# A nanobody interface on a Bacillales DUF2533 protein

The site on this DUF2533 domain-containing protein from Bacillales poses a mixed chemical problem. Nonpolar side chains on its helices and an adjoining loop lie among arginine, lysine and glutamate residues, so a binder must cover hydrophobic surface while accommodating charges of both signs. All structures and effects described here are predictions from modelling, and none has been checked by experiment.

Target sequence: MSVHKDLINHAANQNKTYQVFQELDQQRENYIEEAVELCKQGLPFSTDKINEVTNRMNKINLRFVPTRKNVTIEMVREYVKSLTNQQ

Starting nanobody (VHH), 116 residues: EVQLVESGGGLVQAGGSLRLSCAASGSNDSNYDAGWYRQAPGKQRVVVASITDEGDTDYSNSVKGRFTISRDNAKNTVYLQMNSLKPEDTAVYYCWLEAYGMFTYWGQGTQVTVSS

Residues are numbered sequentially along each chain, without an antibody numbering scheme. In the starting model, the binder's CDR3 residues Y100 to F103 meet a helical face of the target that includes R28, I32, M75 and Y79. The binder's CDR1 reaches target E78 and K69, and its framework lies against target loop residues F64 and P66. Each variant is made from the running best and compared with it; all substitutions are in the binder.

## CDR3 and the helical face

The first variant combines W to D at position 96, M to N at 102 and T to N at 104, and is predicted to destabilize the complex severely. No reliable binding mode emerges. In the starting design, W96 rests on target P66, M102 nestles among target I32, V71, M75, V76 and Y79, and T104 only grazes target R68. Polar replacements probably suit the nonpolar surroundings of 96 and 102 poorly.

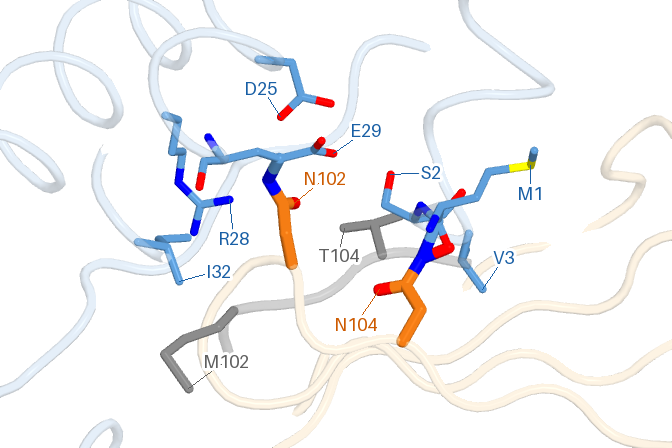
M102N and T104N with target residues including R28, E29 and I32; in the close-ups, old side chains are gray, new ones orange and target residues blue. Here and below, any dashes link polar atoms that lie close in one sampled model; only those that persist from model to model count as bonds in the text.

With N to R at position 31, D to Y at 33 and G to D at 101, predicted affinity decreases. The binder shifts, and R31 does not replace the hydrogen bond from N31 to target E78. Y33 lies against target P66, while the salt bridge to target K69 passes from position 33 to D101, which lacks glycine's backbone hydrogen bond to target R28. Binder T104 gains a hydrogen bond to R68, but CDR3 loses packing on target V76, E78 and S82. The relocated salt bridge apparently cannot offset these losses.

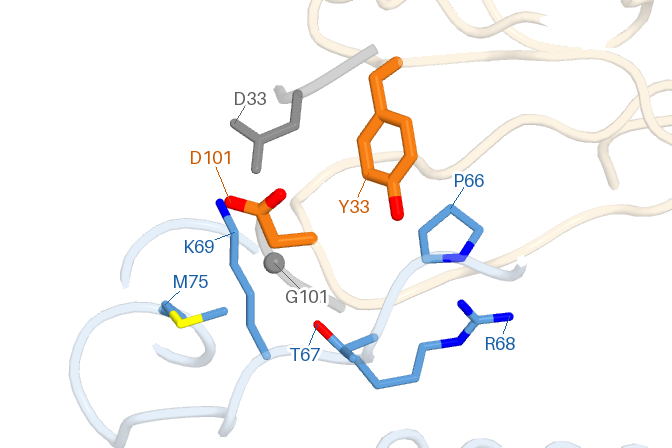
G101D and D33Y with target P66, R68, K69 and M75.

Changing D to E at position 33, G to E at 101 and M to F at 102 is predicted to be strongly deleterious. The model cannot place this variant with confidence. Position 33 keeps its charge, whereas 101 acquires a side chain where the backbone meets target R28, and 102 becomes a rigid ring. Crowding in CDR3 is a plausible cause.

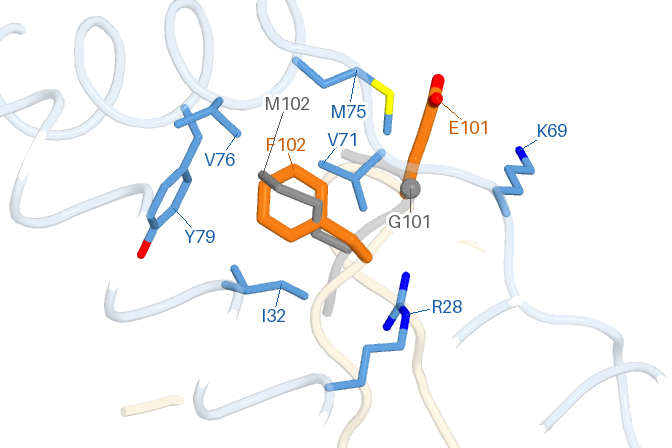
M102F and G101E with target R28, I32, K69, M75 and Y79.

## The polar rim of the site

A variant carrying E to Q at position 98, Y to F at 100 and T to H at 104 comes out far ahead in the prediction and becomes the running best. Q98 stays against target K69 without an acidic charge. F100 retains the packing on target E78, Y79 and S82 but gives up the hydrogen bond to S82. H104 both packs and hydrogen-bonds with target R68, which threonine hardly reached. In the framework, Y37 gains contact with target V65, and R45 bonds to the backbone of target F64. Closer engagement of this loop may explain the gain, although no substitution can be credited alone.

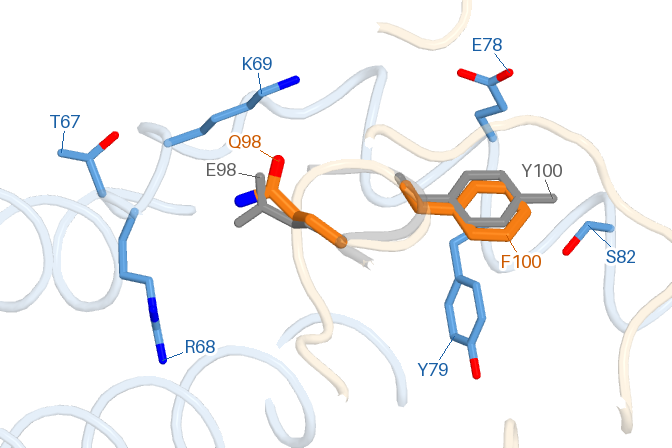
Y100F and E98Q with target K69, E78, Y79 and S82.

Substituting D to W at position 33 and F to W at 103 is predicted to weaken binding greatly, and no dependable complex is obtained. Tryptophan cannot form the salt bridge that D33 makes with target K69. At 103, its larger ring may fit poorly where phenylalanine lies against target I32 and Y79.

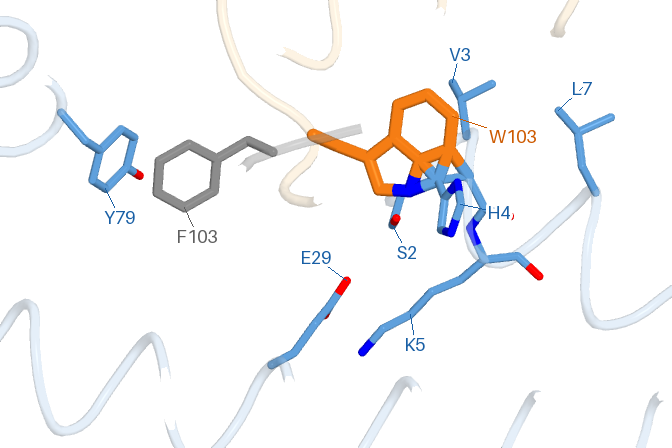
F103W with target residues including H4, L7, E29 and Y79.

D to T at position 33, paired with F to Y at 100, comes out behind in the prediction. T33 loses the salt bridge to target K69 and makes no persistent contact. Y100 packs as phenylalanine does and restores the hydrogen bond to target S82. The lost charge pair is the more evident liability, though the hydroxyl's own effect is not isolated.

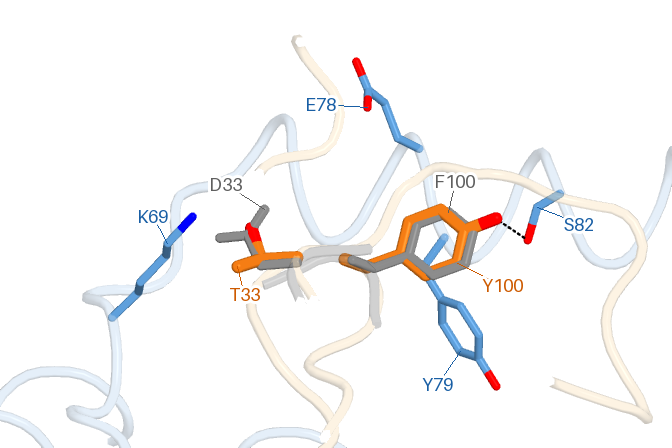
F100Y and D33T with target K69, E78, Y79 and S82.

For N to H at position 31 with F to Y at 103, predicted affinity decreases sharply. H31 loses the hydrogen bond to target E78. Y103 remains on target I32 and Y79 and adds a hydrogen bond to target E33, but the binder moves, with its V47 replacing its Q44 against target F64. An extra hydrogen bond thus need not help when it comes with a displaced interface.

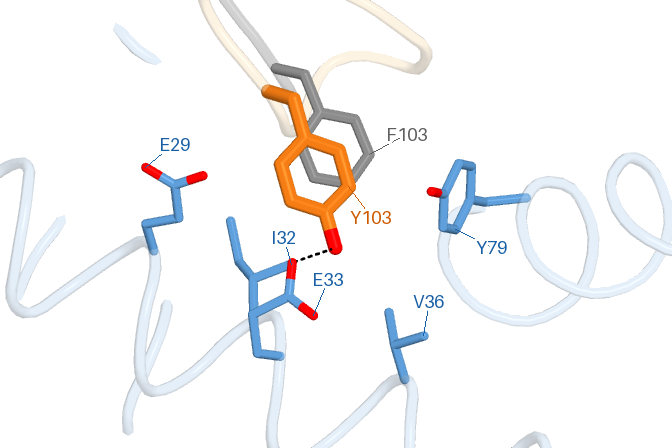
F103Y with target E29, I32, E33 and Y79.

## Around I32, M75 and Y79

The combination of D to S at position 53 and M to L at 102 is predicted to stabilize the complex, and both substitutions are carried forward. Position 53, in CDR2, makes no lasting target contact in either form. L102 keeps the backbone hydrogen bond to target R28 and the packing on I32, V71, M75 and Y79, but no longer reaches V76. The contacts do not explain the gain; leucine may fill this hydrophobic patch at a smaller cost in flexibility than methionine.

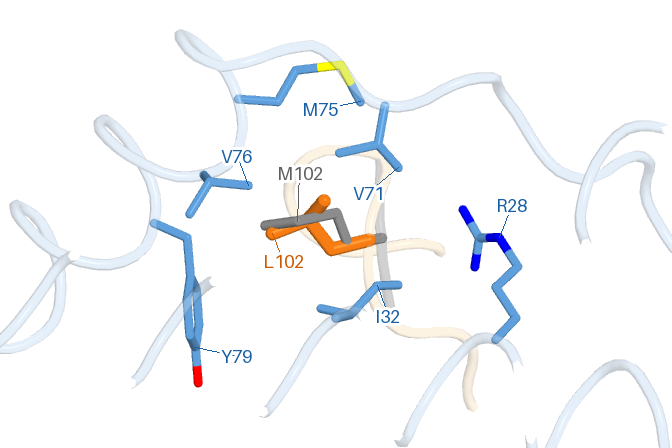
M102L with target R28, I32, V71, M75, V76 and Y79.

Introducing F to V at position 100, F to P at 103 and H to E at 104 is predicted to destabilize the complex markedly. Its binding mode is left unresolved. The variant removes the rings that flank target Y79, along with the histidine beside target P66 and R68. Valine and proline offer less packing surface, and proline may also distort CDR3.

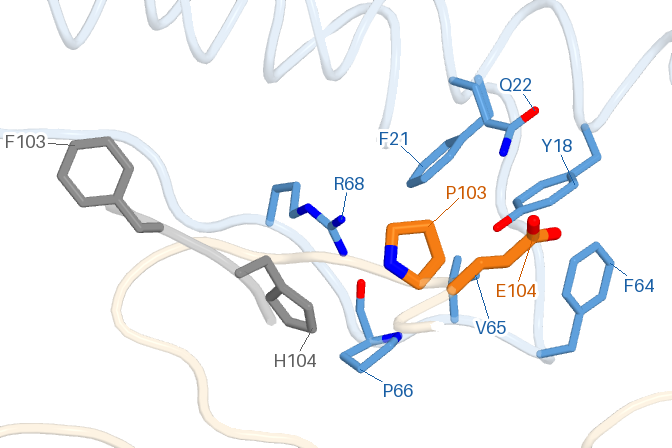
F103P and H104E, superimposed on the earlier design's pose, with target residues including F64, V65, P66 and R68.

S to V at position 27, D to E at 33 and A to L at 99 are together predicted to be beneficial, giving a new running best. V27 loses serine's marginal contact with target Q86, E33 preserves the salt bridge to target K69, and L99 brushes target Y79, which alanine did not steadily reach. Binder D29 also settles against target S82. These modest changes do not identify the source of the gain. They do show that glutamate can serve at 33, which points to the CDR3 substitutions as the likelier problem in the third variant.

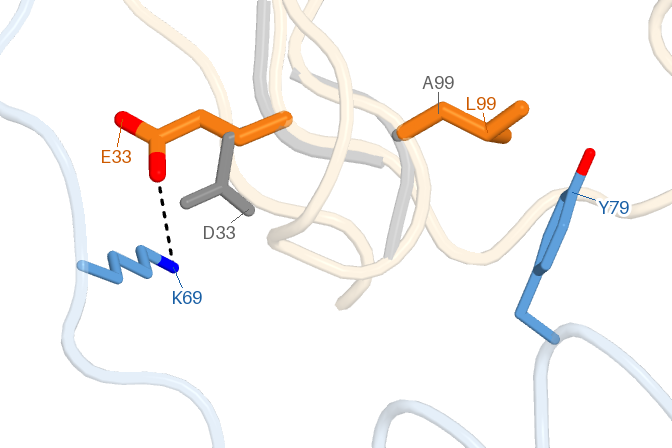
D33E and A99L with target K69 and Y79.

The variant with F to S at position 100 and L to D at 102 falls far behind in the prediction. No convincing arrangement of the two proteins is found. Serine lacks the ring that covers target E78, Y79 and S82, and aspartate would bring a charge among target I32, V71 and M75. Burying a carboxylate there is probably costly, even with target R28 nearby.

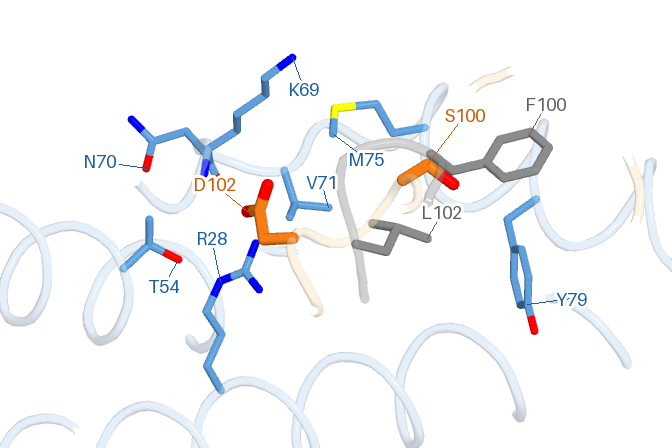
L102D and F100S, superimposed on the earlier design's pose, with target residues including R28, V71, M75 and Y79.

Making D to S at position 29, N to H at 31 and L to I at 102 is predicted to weaken binding substantially. S29 disengages from target S82, and H31 only skims target E78, without a hydrogen bond. I102 keeps its backbone bond to target R28 and most of its packing, but misses target Y79. Its neighbors also loosen: G101 loses its bond to R28, and F103 its contact with target E29. Branching next to the backbone may unsettle CDR3, although the CDR1 losses could matter as much.

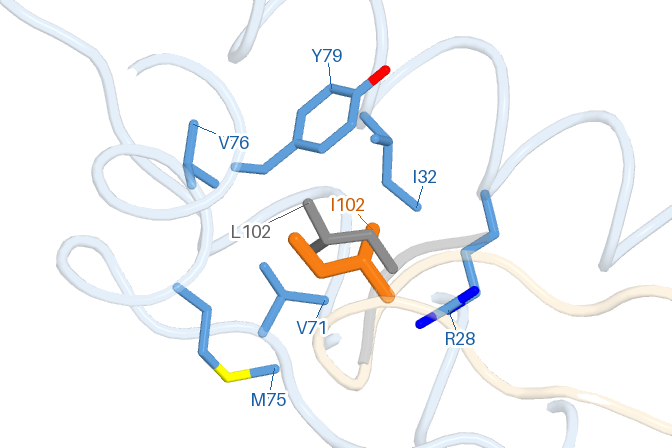
L102I with target R28, I32, V71, M75 and Y79.

F to R at position 100 together with G to I at 101 is predicted to be highly deleterious, leaving no trustworthy model of the complex. Arginine could in principle pair with target E78, but it replaces a ring that packs on Y79. Isoleucine adds bulk and may restrict the backbone conformation that lets G101 bond to target R28.

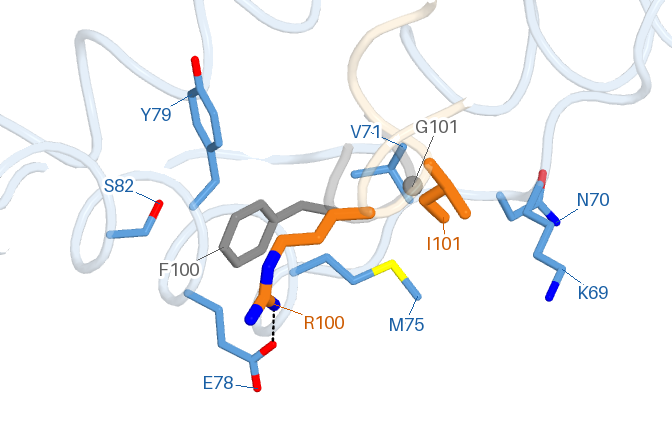
G101I and F100R with target K69, V71, M75, E78 and Y79.

## The P66–K69 loop and the adjoining helices

With E to G at position 33, W to S at 96 and H to N at 104, the design comes out far behind in the prediction. G33 cannot pair with target K69, S96 scarcely reaches target P66, and N104 lies against target R68 without the hydrogen bond. Binder Y37 and R45 lose their bonds to the backbone of target V65 and F64, and binder D29 leaves target S82. The smaller side chains appear to loosen the hold along the whole loop.

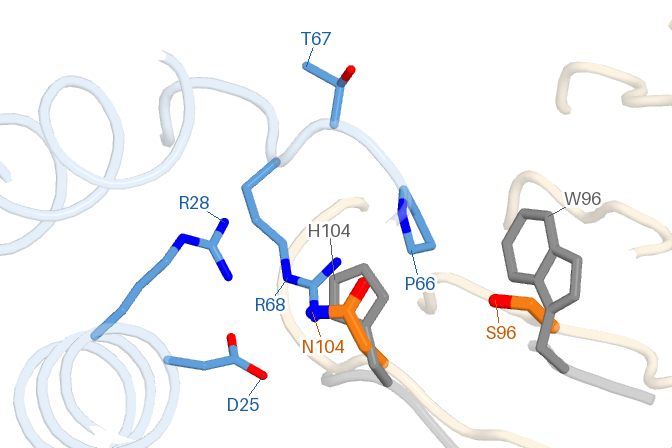
H104N and W96S with target R28, P66, T67 and R68.

Predicted affinity decreases steeply for N to D at position 31, G to A at 101 and L to V at 102. The binder's placement is uncertain, although each substitution looks conservative. D31 would put a negative charge beside target E78, A101 adds a methyl group near target R28, and V102 has less reach into the hydrophobic patch. Any of these could contribute.

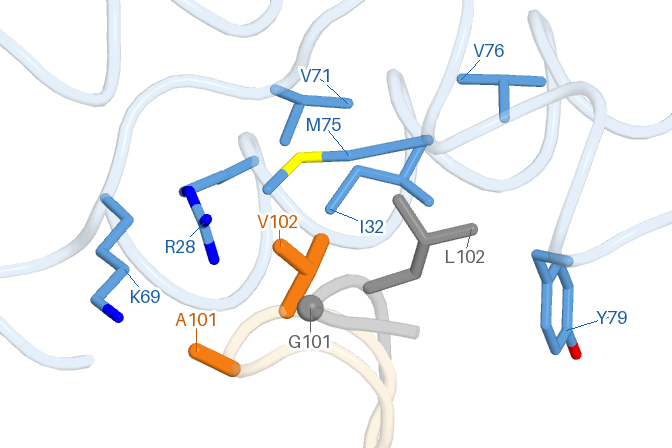
L102V and G101A with target R28, I32, V71, M75 and Y79.

Q to W at position 98, L to I at 102 and F to D at 103 are predicted to destabilize the complex strongly. Modelling yields no credible docking. Tryptophan may crowd target K69, and isoleucine made reduced contact at 102 in an earlier variant. Aspartate at 103 removes the ring from target I32 and Y79 and would probably be repelled by target E29.

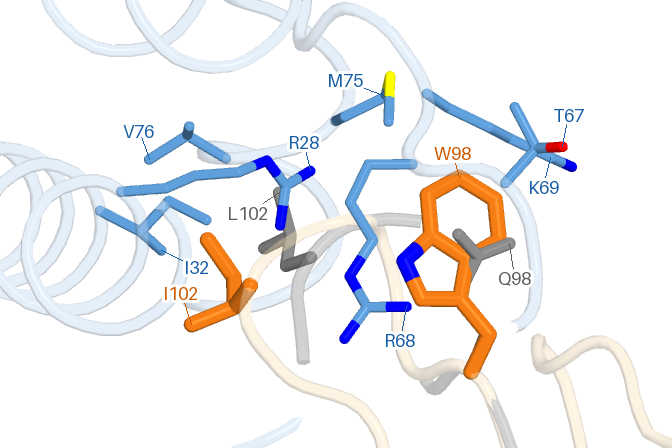
L102I and Q98W, superimposed on the earlier design's pose, with target residues including I32, R68, K69 and M75.

Combining W to V at position 96, F to H at 103 and H to D at 104 is predicted to weaken binding severely. The complex has no well-supported geometry. Valine offers target P66 less surface than tryptophan, and histidine is a more polar partner for target I32 and Y79 than phenylalanine. Any attraction between D104 and target R68 seems insufficient to compensate.

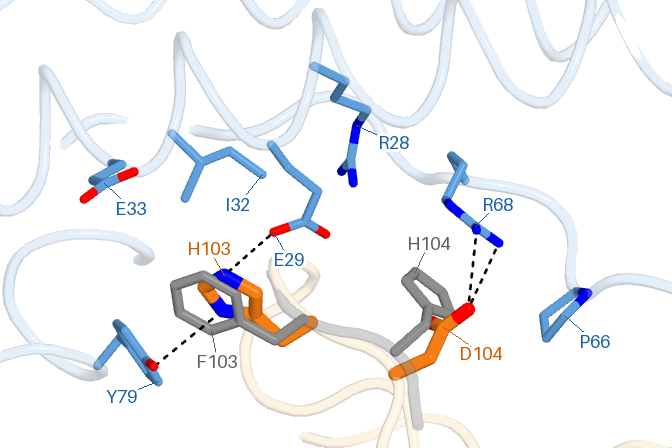
F103H and H104D with target E29, I32, P66, R68 and Y79.

## The interface as a whole

The best design overall carries S to V at position 27, D to E at 33, D to S at 53, E to Q at 98, A to L at 99, Y to F at 100, M to L at 102 and T to H at 104. Its interface is modelled with confidence, and it comes out far ahead of the starting design in the prediction.

Final sequence: EVQLVESGGGLVQAGGSLRLSCAASGVNDSNYEAGWYRQAPGKQRVVVASITSEGDTDYSNSVKGRFTISRDNAKNTVYLQMNSLKPEDTAVYYCWLQLFGLFHYWGQGTQVTVSS

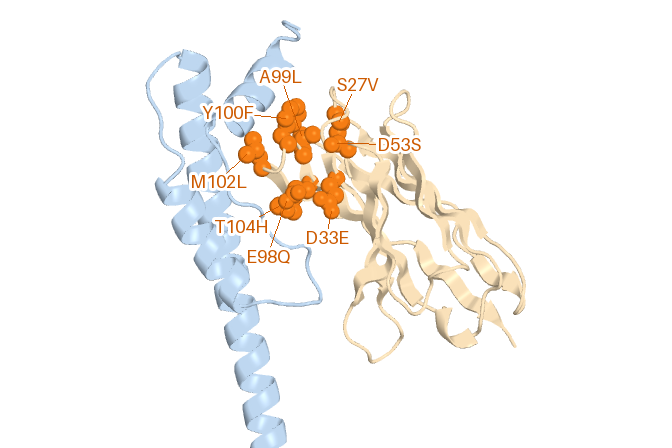
The final complex, with the target in pale blue, the binder in pale orange and side chains that differ from the start as orange spheres.

Because every variant combines substitutions, preferences at single positions remain inferences. The predictions favor a hydrophobic CDR3 tip against the target's helical face. This means an aromatic ring at binder position 100 over target E78, Y79 and S82, leucine at 102 among target I32, V71, M75 and Y79, and phenylalanine at 103 against I32 and Y79. Glycine at 101 is favored, and the backbone at 101 and 102 bonds to target R28.

Around this core, the predictions favor an acidic residue at binder position 33 for target K69, asparagine at 31 for target E78, and tryptophan at 96 on target P66. The best design also places Q98 against K69 and H104 against target R68, while its framework residues Y37, Q44, R45 and W106 hold the target's F64–P66 stretch.

The predictions disfavor variants that put a side chain at 101, polar, aromatic or beta-branched residues at 102, or nonaromatic residues at 100. The same holds for those that replace N31, W96 or F103, or remove the negative charge at 33. New hydrogen bonds or salt bridges appear to be a poor trade when the existing packing is disturbed.